Biochemist: The target is DarP, a ribosomal maturation protein from Gammaproteobacteria: MSSDFDDFEHDEKLGGERPKSKSQLKREMHALQALGEELARLSPEQFKKFELPEALRDAVEEARRINSRGALKRQLQYVGRVMRDVDPAPIREQLDALRGQSRQAAARLHRIERWRDRLLEQGDHVLEELLAAHPDVDRQYLRQLVRNAGKEKQANKPPRSARLLFRYLRELMEEKS

The starting design is a 63-residue minibinder: MDELTEEQKKFVEKAAWSMGEPPEKMAEETLDLFQGMGILVDWNELLKVVKEYLEIIEKEDKQ

Computed backbone of the complex, before any changes:
Amino acid sequence: MSSDFDDFEHDEKLGGERPKSKSQLKREMHALQALGEELARLSPEQFKKFELPEALRDAVEEARRINSRGALKRQLQYVGRVMRDVDPAPIREQLDALRGQSRQAAARLHRIERWRDRLLEQGDHVLEELLAAHPDVDRQYLRQLVRNAGKEKQANKPPRSARLLFRYLRELMEEKS
Amino acid sequence: MDELTEEQKKFVEKAAWSMGEPPEKMAEETLDLFQGMGILVDWNELLKVVKEYLEIIEKEDKQ
């Protein structure tokens, strides 16, 4: 039965480490498994860029190939066990950086979406603003897309022209993501 | 891994990025949107949903 009363002893003699409680060990194991599950959910392009110890990469690659829910659960538990043998901090740092990159990519897509919506709502005013920033814009094509999108919306048709407008704007504005 | 929820499937449909794009590019862009919001979705399940919607769009274009 350890005492709650021995708070001011020197760290050197105590080593500074108490045995982890059963609850602490369980929380740490769940966190490691969750980290592995996040790795398994990445796109192939995202996963390819991660720097992982070979044993962990192999275990996660196997999880990414499994279609059966029971087999996947067992493989993810194994990934969690492999994770105990690695320092998770560099992995967490890479995931944090990925989330930041994803937020930036999302922000770029939302800017293009806003241009599209403004063109659809306000037409020529917004088109002149776009031309000032991008003189190579095909003015006639954009006007056609805006007109057609309005007709499609009024007729309750699929929004084909709005999709084409987004694609054109993305290509016009794209720094490659 | 878990299938996308019906709300997430509707989000994929409304994202609408990909007239004439490969399904993988649409799925990557849509994954960026989910990851930017802090929502975990499985790549393979997202790609399945994207392929389903692109098939629907292709059929609409033939009418």

How does it sit?

Structural biologist: Every structure and binding outcome here is computed rather than measured. The binder's first helix sets Trp17 against target Phe166. Its second lays Leu33 on target Ala106 and Leu109, while Gln35 hydrogen-bonds to target Gln46 and Ser102. Its third stretches from target Arg41 to Arg160 and Arg163. This design is our initial reference.

Biochemist: Binder Glu21 and Glu29 form salt bridges with target Arg170, and Glu60 with target Arg163. Would glutamate 21 to lysine, glutamate 29 to glutamine and glutamate 60 to leucine be a gain or a loss?

Structural biologist: A predicted loss. Those bridges vanish, and Lys21 brings positive charge beside target Arg170. Poorer charge pairing probably matters, though no single mutation can be blamed.

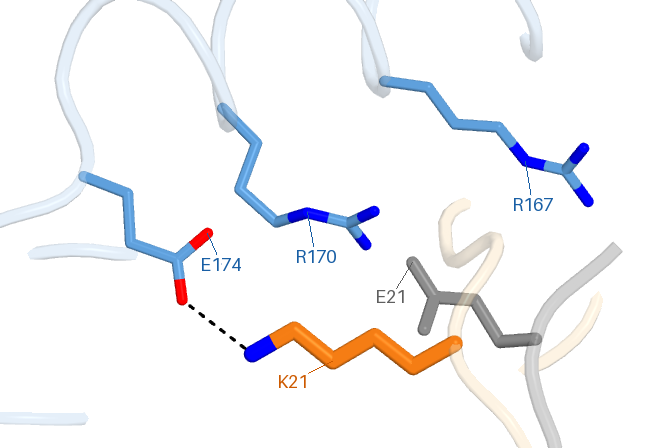
Glutamate 21 to lysine, old side chain gray and new orange, with target Arg167, Arg170 and Glu174 in blue. Throughout, dashed lines are the polar contacts of just the one model drawn; the description keeps to bonds found in a majority of the models.

Biochemist: Binder Asp32 rests on target Ala105. Does aspartate 32 to asparagine strengthen or weaken the complex?

Structural biologist: Neither, in the prediction. Asn32 keeps that contact and hydrogen-bonds to target Gln46, apparently to little benefit.

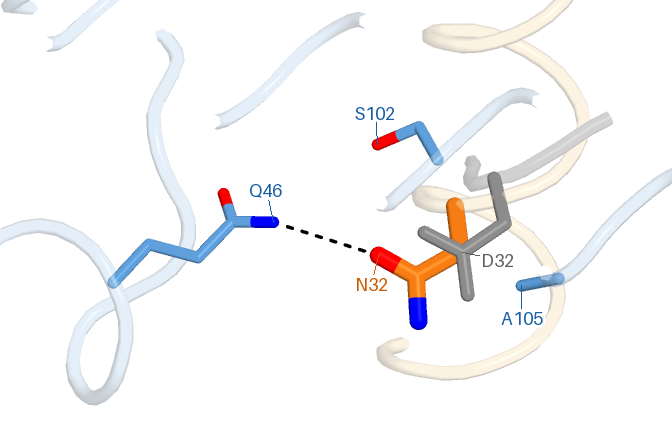
Aspartate 32 to asparagine, with target Gln46, Ser102 and Ala105.

Biochemist: Binder Leu33 meets target Ala106 and Leu109, Asp42 grazes target Ala40 and Arg41, and Asn44 grazes target Arg64. What do leucine 33 to phenylalanine, aspartate 42 to isoleucine and asparagine 44 to glutamate do to affinity?

Structural biologist: They lower predicted affinity. Phe33 keeps the same partners and the other two remain peripheral. Binder Met19, Ile57 and Glu60 lose contacts with target Arg163, which may explain the decline.

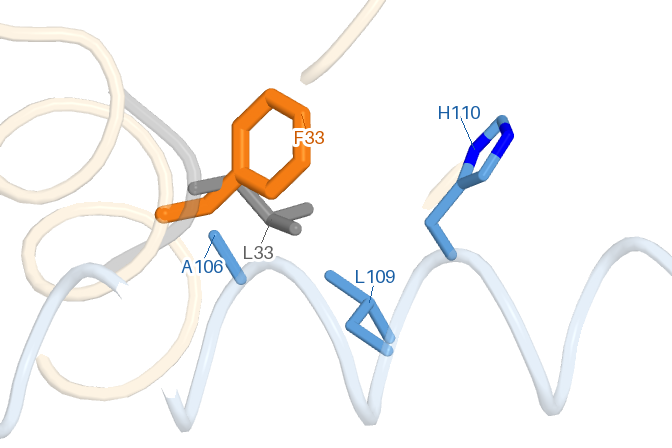
Leucine 33 to phenylalanine, with target Ala106, Leu109 and His110.

Biochemist: Binder Trp43, in the third helix, lies against target Ser43 and Pro44 and makes a backbone hydrogen bond with target Arg41. Would the tryptophan 43 to glutamine variant bind weaker or stronger?

Structural biologist: Far weaker is the prediction, with no reliable placement on the target. The broad ring probably anchors this region as a flexible, polar glutamine cannot.

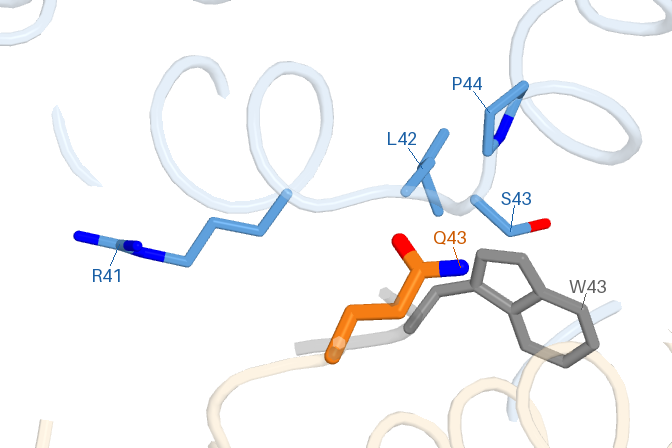
Tryptophan 43 to glutamine, with target Arg41, Ser43 and Pro44.

Biochemist: Binder Asp42 skims target Ala40 and Arg41, and Ile57 leans on target Arg163. How is binding affected by aspartate 42 to glutamate with isoleucine 57 to leucine?

Structural biologist: Very negatively, as modelled. No convincing bound arrangement emerges. The contacts don't explain why such conservative mutations cost so much.

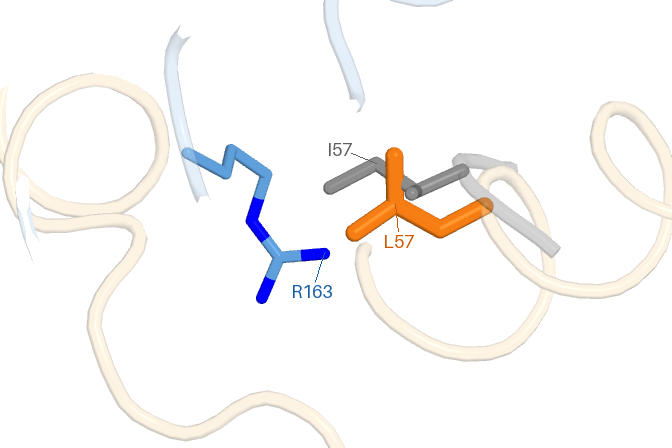
Isoleucine 57 to leucine, with target Arg163.

Biochemist: Binder Glu21 reaches target Arg170 from a loop. Would glutamate 21 to aspartate be a gain or a loss?

Structural biologist: Neither is predicted. The salt bridge survives, suggesting a shorter acid suffices.

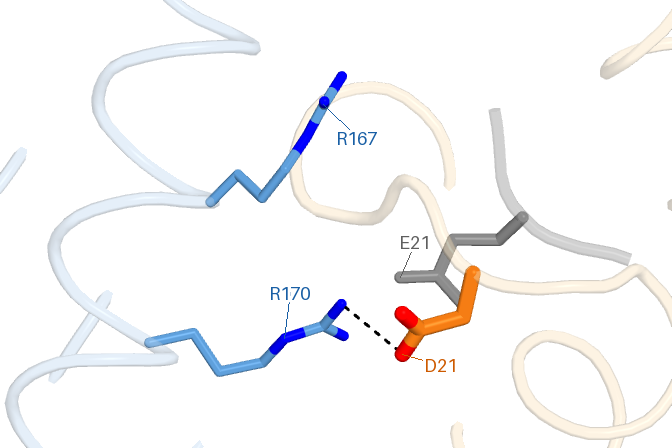
Glutamate 21 to aspartate, with target Arg167 and Arg170.

Biochemist: Binder Asp32 touches target Ala105, Gly36 hardly reaches target Ser102 and Arg103, and Glu55 has no lasting partner on DarP. Do aspartate 32 to alanine, glycine 36 to alanine and glutamate 55 to alanine strengthen or weaken the complex?

Structural biologist: They strengthen the modelled complex, and this variant becomes the reference. Ala32 settles against target Ser102 and Ala36 against target Arg103, while binder Asp61 gains a salt bridge to target Arg163. Alanine favors helices and fits tight spaces, so both effects may help, but the credit belongs to the set.

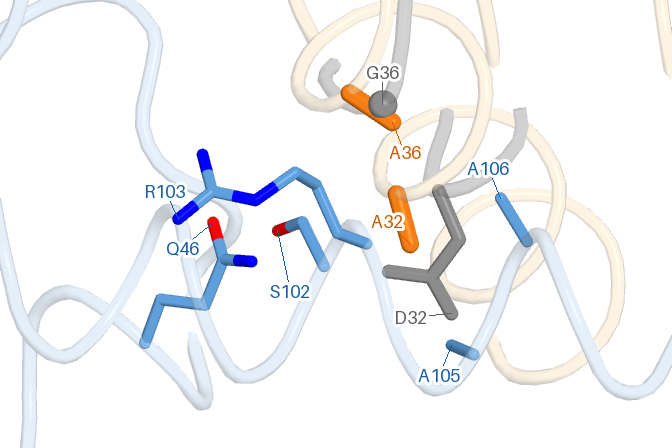
Aspartate 32 to alanine and glycine 36 to alanine, with target Ser102, Arg103 and Ala105.

Biochemist: Binder Leu40, in a loop, now lies against target Arg41. What does leucine 40 to glutamate do to affinity?

Structural biologist: It raises predicted affinity and joins the reference. Glu40 keeps the packing and adds a salt bridge with target Arg41, which seemingly outweighs repulsion from nearby target Glu38.

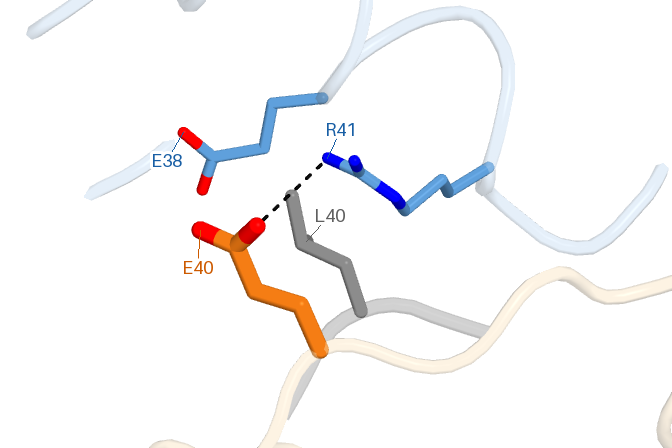
Leucine 40 to glutamate, with target Glu38 and Arg41.

Biochemist: Binder Glu29 touches target Leu109 and pairs with target Arg170, while Ala32 meets target Ser102. With glutamate 29 to tryptophan and alanine 32 to serine, is binding weaker or stronger?

Structural biologist: Roughly equal, by prediction. Trp29 covers target Ala105, Leu109 and Arg170, perhaps offsetting the lost bridge, and Ser32 keeps alanine's contact.

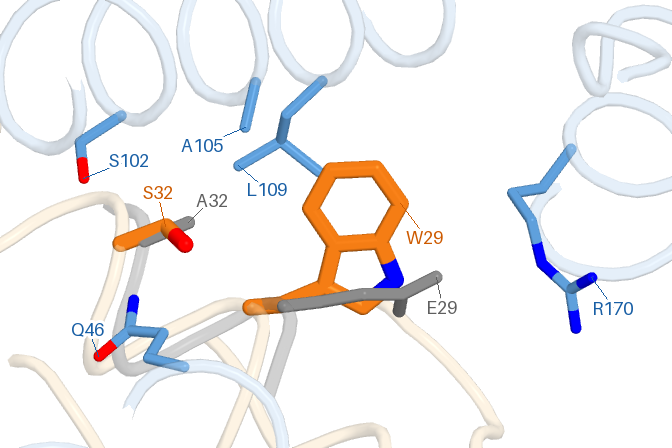
Glutamate 29 to tryptophan and alanine 32 to serine, with target Ser102, Ala105, Leu109 and Arg170.

Biochemist: Binder Ala32 sits on target Ser102, and Glu40 bridges to target Arg41. How is binding affected by alanine 32 to serine with glutamate 40 to aspartate?

Structural biologist: Predicted binding hardly moves. Ser32 keeps its partner, but Asp40 loses target Arg41, so that bridge alone may not explain the earlier gain.

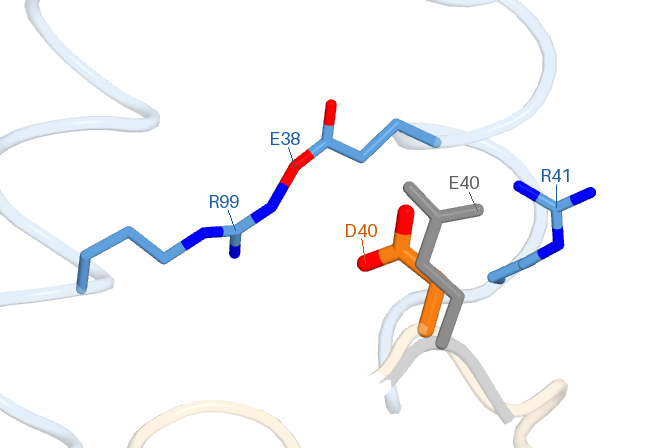
Glutamate 40 to aspartate, with target Glu38, Arg41 and Arg99.

Biochemist: Binder Trp17 contacts target Leu109 and Phe166, Leu33 contacts target Ala106 and Leu109, and Glu40 pairs with target Arg41. Would tryptophan 17 to aspartate, leucine 33 to isoleucine and glutamate 40 to aspartate be a gain or a loss?

Structural biologist: A large predicted loss. Asp17 bridges to target Arg163 and Asp40 to target Arg41, but the ring's packing is gone and Ile33 retains only target Ala106. Salt bridges apparently cannot replace that hydrophobic contact.

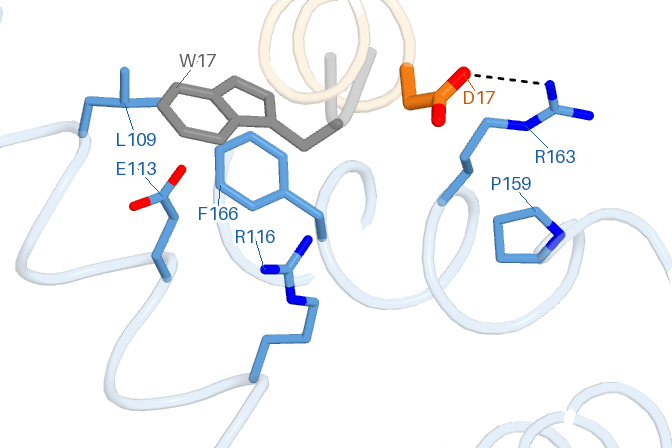
Tryptophan 17 to aspartate, with target Leu109, Arg163 and Phe166.

Biochemist: Binder Glu29 meets target Leu109 and Arg170. Does glutamate 29 to leucine strengthen or weaken the complex?

Structural biologist: Neither, as computed, so it isn't kept. Leu29 lies against both, plausibly trading charge pairing for nonpolar contact.

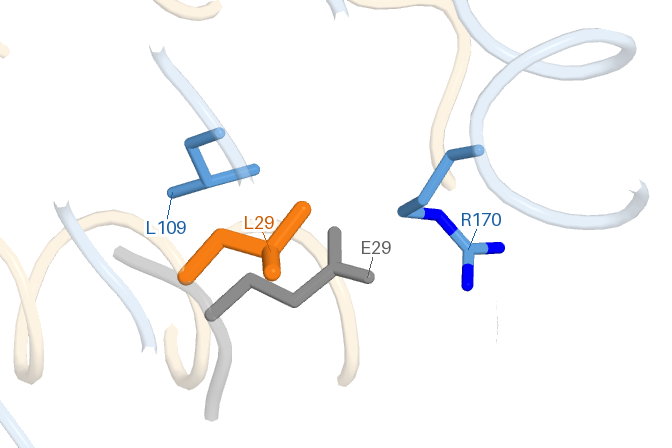
Glutamate 29 to leucine, with target Leu109 and Arg170.

Biochemist: Binder Ala16 brushes target Arg163, Leu31 rests on target Ser43, and Glu40 pairs with target Arg41. What do alanine 16 to glutamate, leucine 31 to threonine and glutamate 40 to arginine do to affinity?

Structural biologist: Expected affinity falls sharply, and the binder's position becomes uncertain. Arg40 might repel target Arg41, Thr31 might pack poorly, or Glu16 might disturb the fold; these can't be separated.

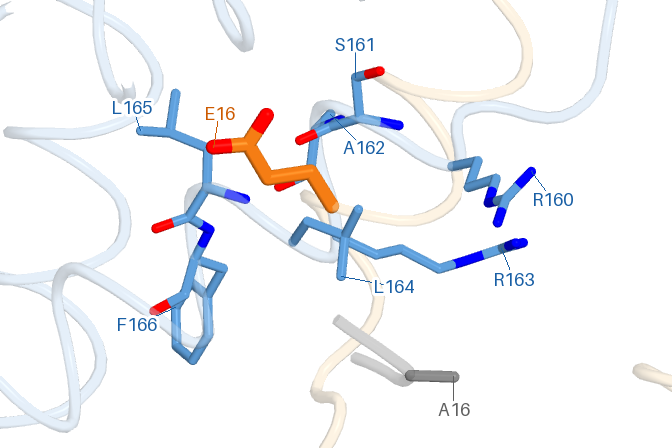
Alanine 16 to glutamate, overlaid on the reference's pose, with target Arg160, Arg163 and Phe166.

Biochemist: Binder Trp17 lies on target Leu109 and Phe166. Would the tryptophan 17 to glutamine variant bind weaker or stronger?

Structural biologist: Much weaker, the prediction says, with no dependable binding geometry. This isolates position 17 and suggests the patch needs a large hydrophobic partner.

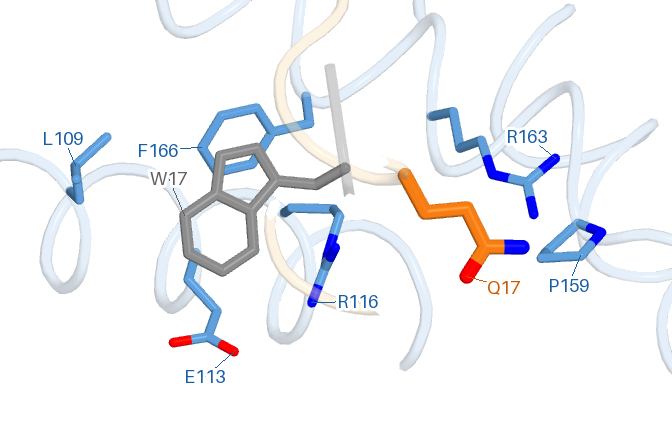
Tryptophan 17 to glutamine, overlaid on the reference's pose, with target Leu109, Pro159 and Phe166.

Biochemist: How is binding affected by glutamate 29 to proline, where the binder meets target Leu109 and Arg170?

Structural biologist: It isn't, really, in the model. Pro29 only grazes target Leu109, so the salt bridge here looks dispensable.

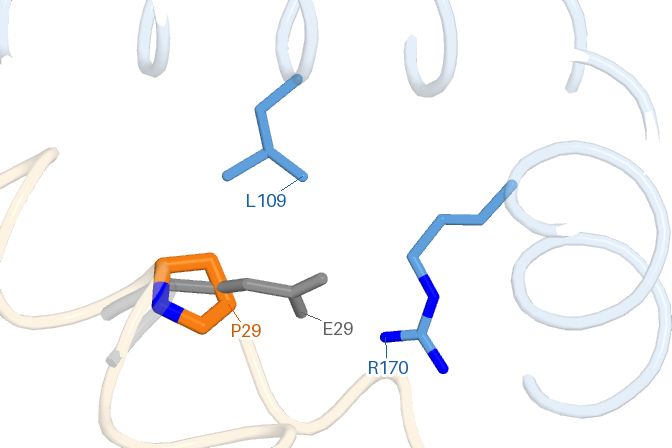
Glutamate 29 to proline, with target Leu109 and Arg170.

Biochemist: Binder Glu29 has those same partners, and loop residue Asp42 scarcely reaches target Ala40 and Arg41. Would glutamate 29 to leucine with aspartate 42 to tryptophan be a gain or a loss?

Structural biologist: A predicted gain, and both enter the reference. Leu29 contacts target Leu109 and Arg170, while Trp42 spreads across target Ala40, Arg41, Leu72 and Leu76. Since Leu29 alone makes little difference, the ring covering this largely nonpolar patch probably drives the improvement.

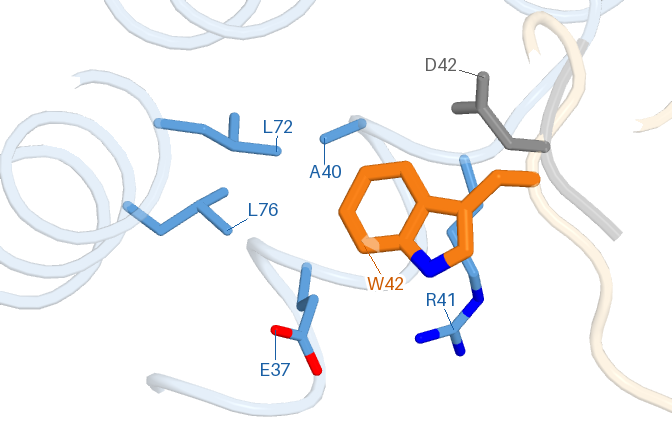
Aspartate 42 to tryptophan, with target Ala40, Arg41, Leu72 and Leu76.

Biochemist: Binder Leu33 still rests on target Ala106 and Leu109. What does leucine 33 to valine do to affinity?

Structural biologist: Predicted affinity holds steady, and leucine stays. Val33 only skims those residues, but binder Met19 now reaches target Leu109, possibly compensating.

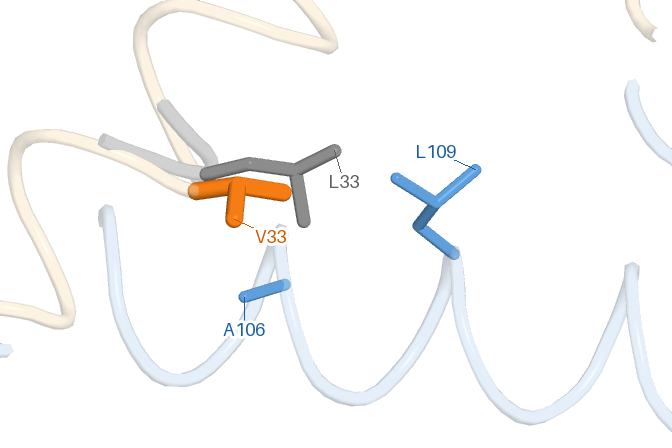
Leucine 33 to valine, with target Ala106 and Leu109.

Biochemist: Which design is best overall?

Structural biologist: The one carrying Leu29, Ala32, Ala36, Glu40, Trp42 and Ala55. Its interface is confidently modelled, and it is predicted to bind far better than the start: MDELTEEQKKFVEKAAWSMGEPPEKMAELTLALFQAMGIEVWWNELLKVVKEYLAIIEKEDKQ

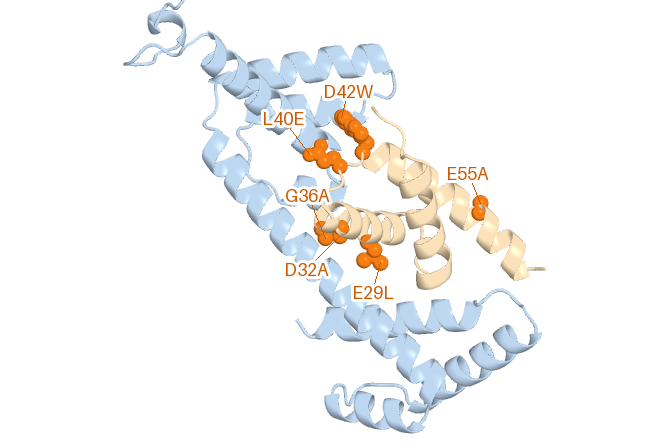
The final complex, target pale blue and binder pale orange, with side chains that differ from the start as orange spheres.

Biochemist: So what does DarP want from a binder?

Structural biologist: The predictions favor large aromatic side chains at three binder positions: Trp17 by target Pro159, Trp43 on target Ser43 and Pro44, and Trp42 reaching target Leu72 and Leu76. They favor acids at binder positions 40 and probably 21, facing target Arg41 and Arg170. Small residues suit binder positions 32 and 36, though their benefit appears only in combination. Position 33 accepts leucine or valine, and 29 is permissive.

They argue against trading Trp17 or Trp43 for smaller polar residues. Less certainly, since the evidence comes from combined mutations, they discourage placing positive charges opposite the target's arginines.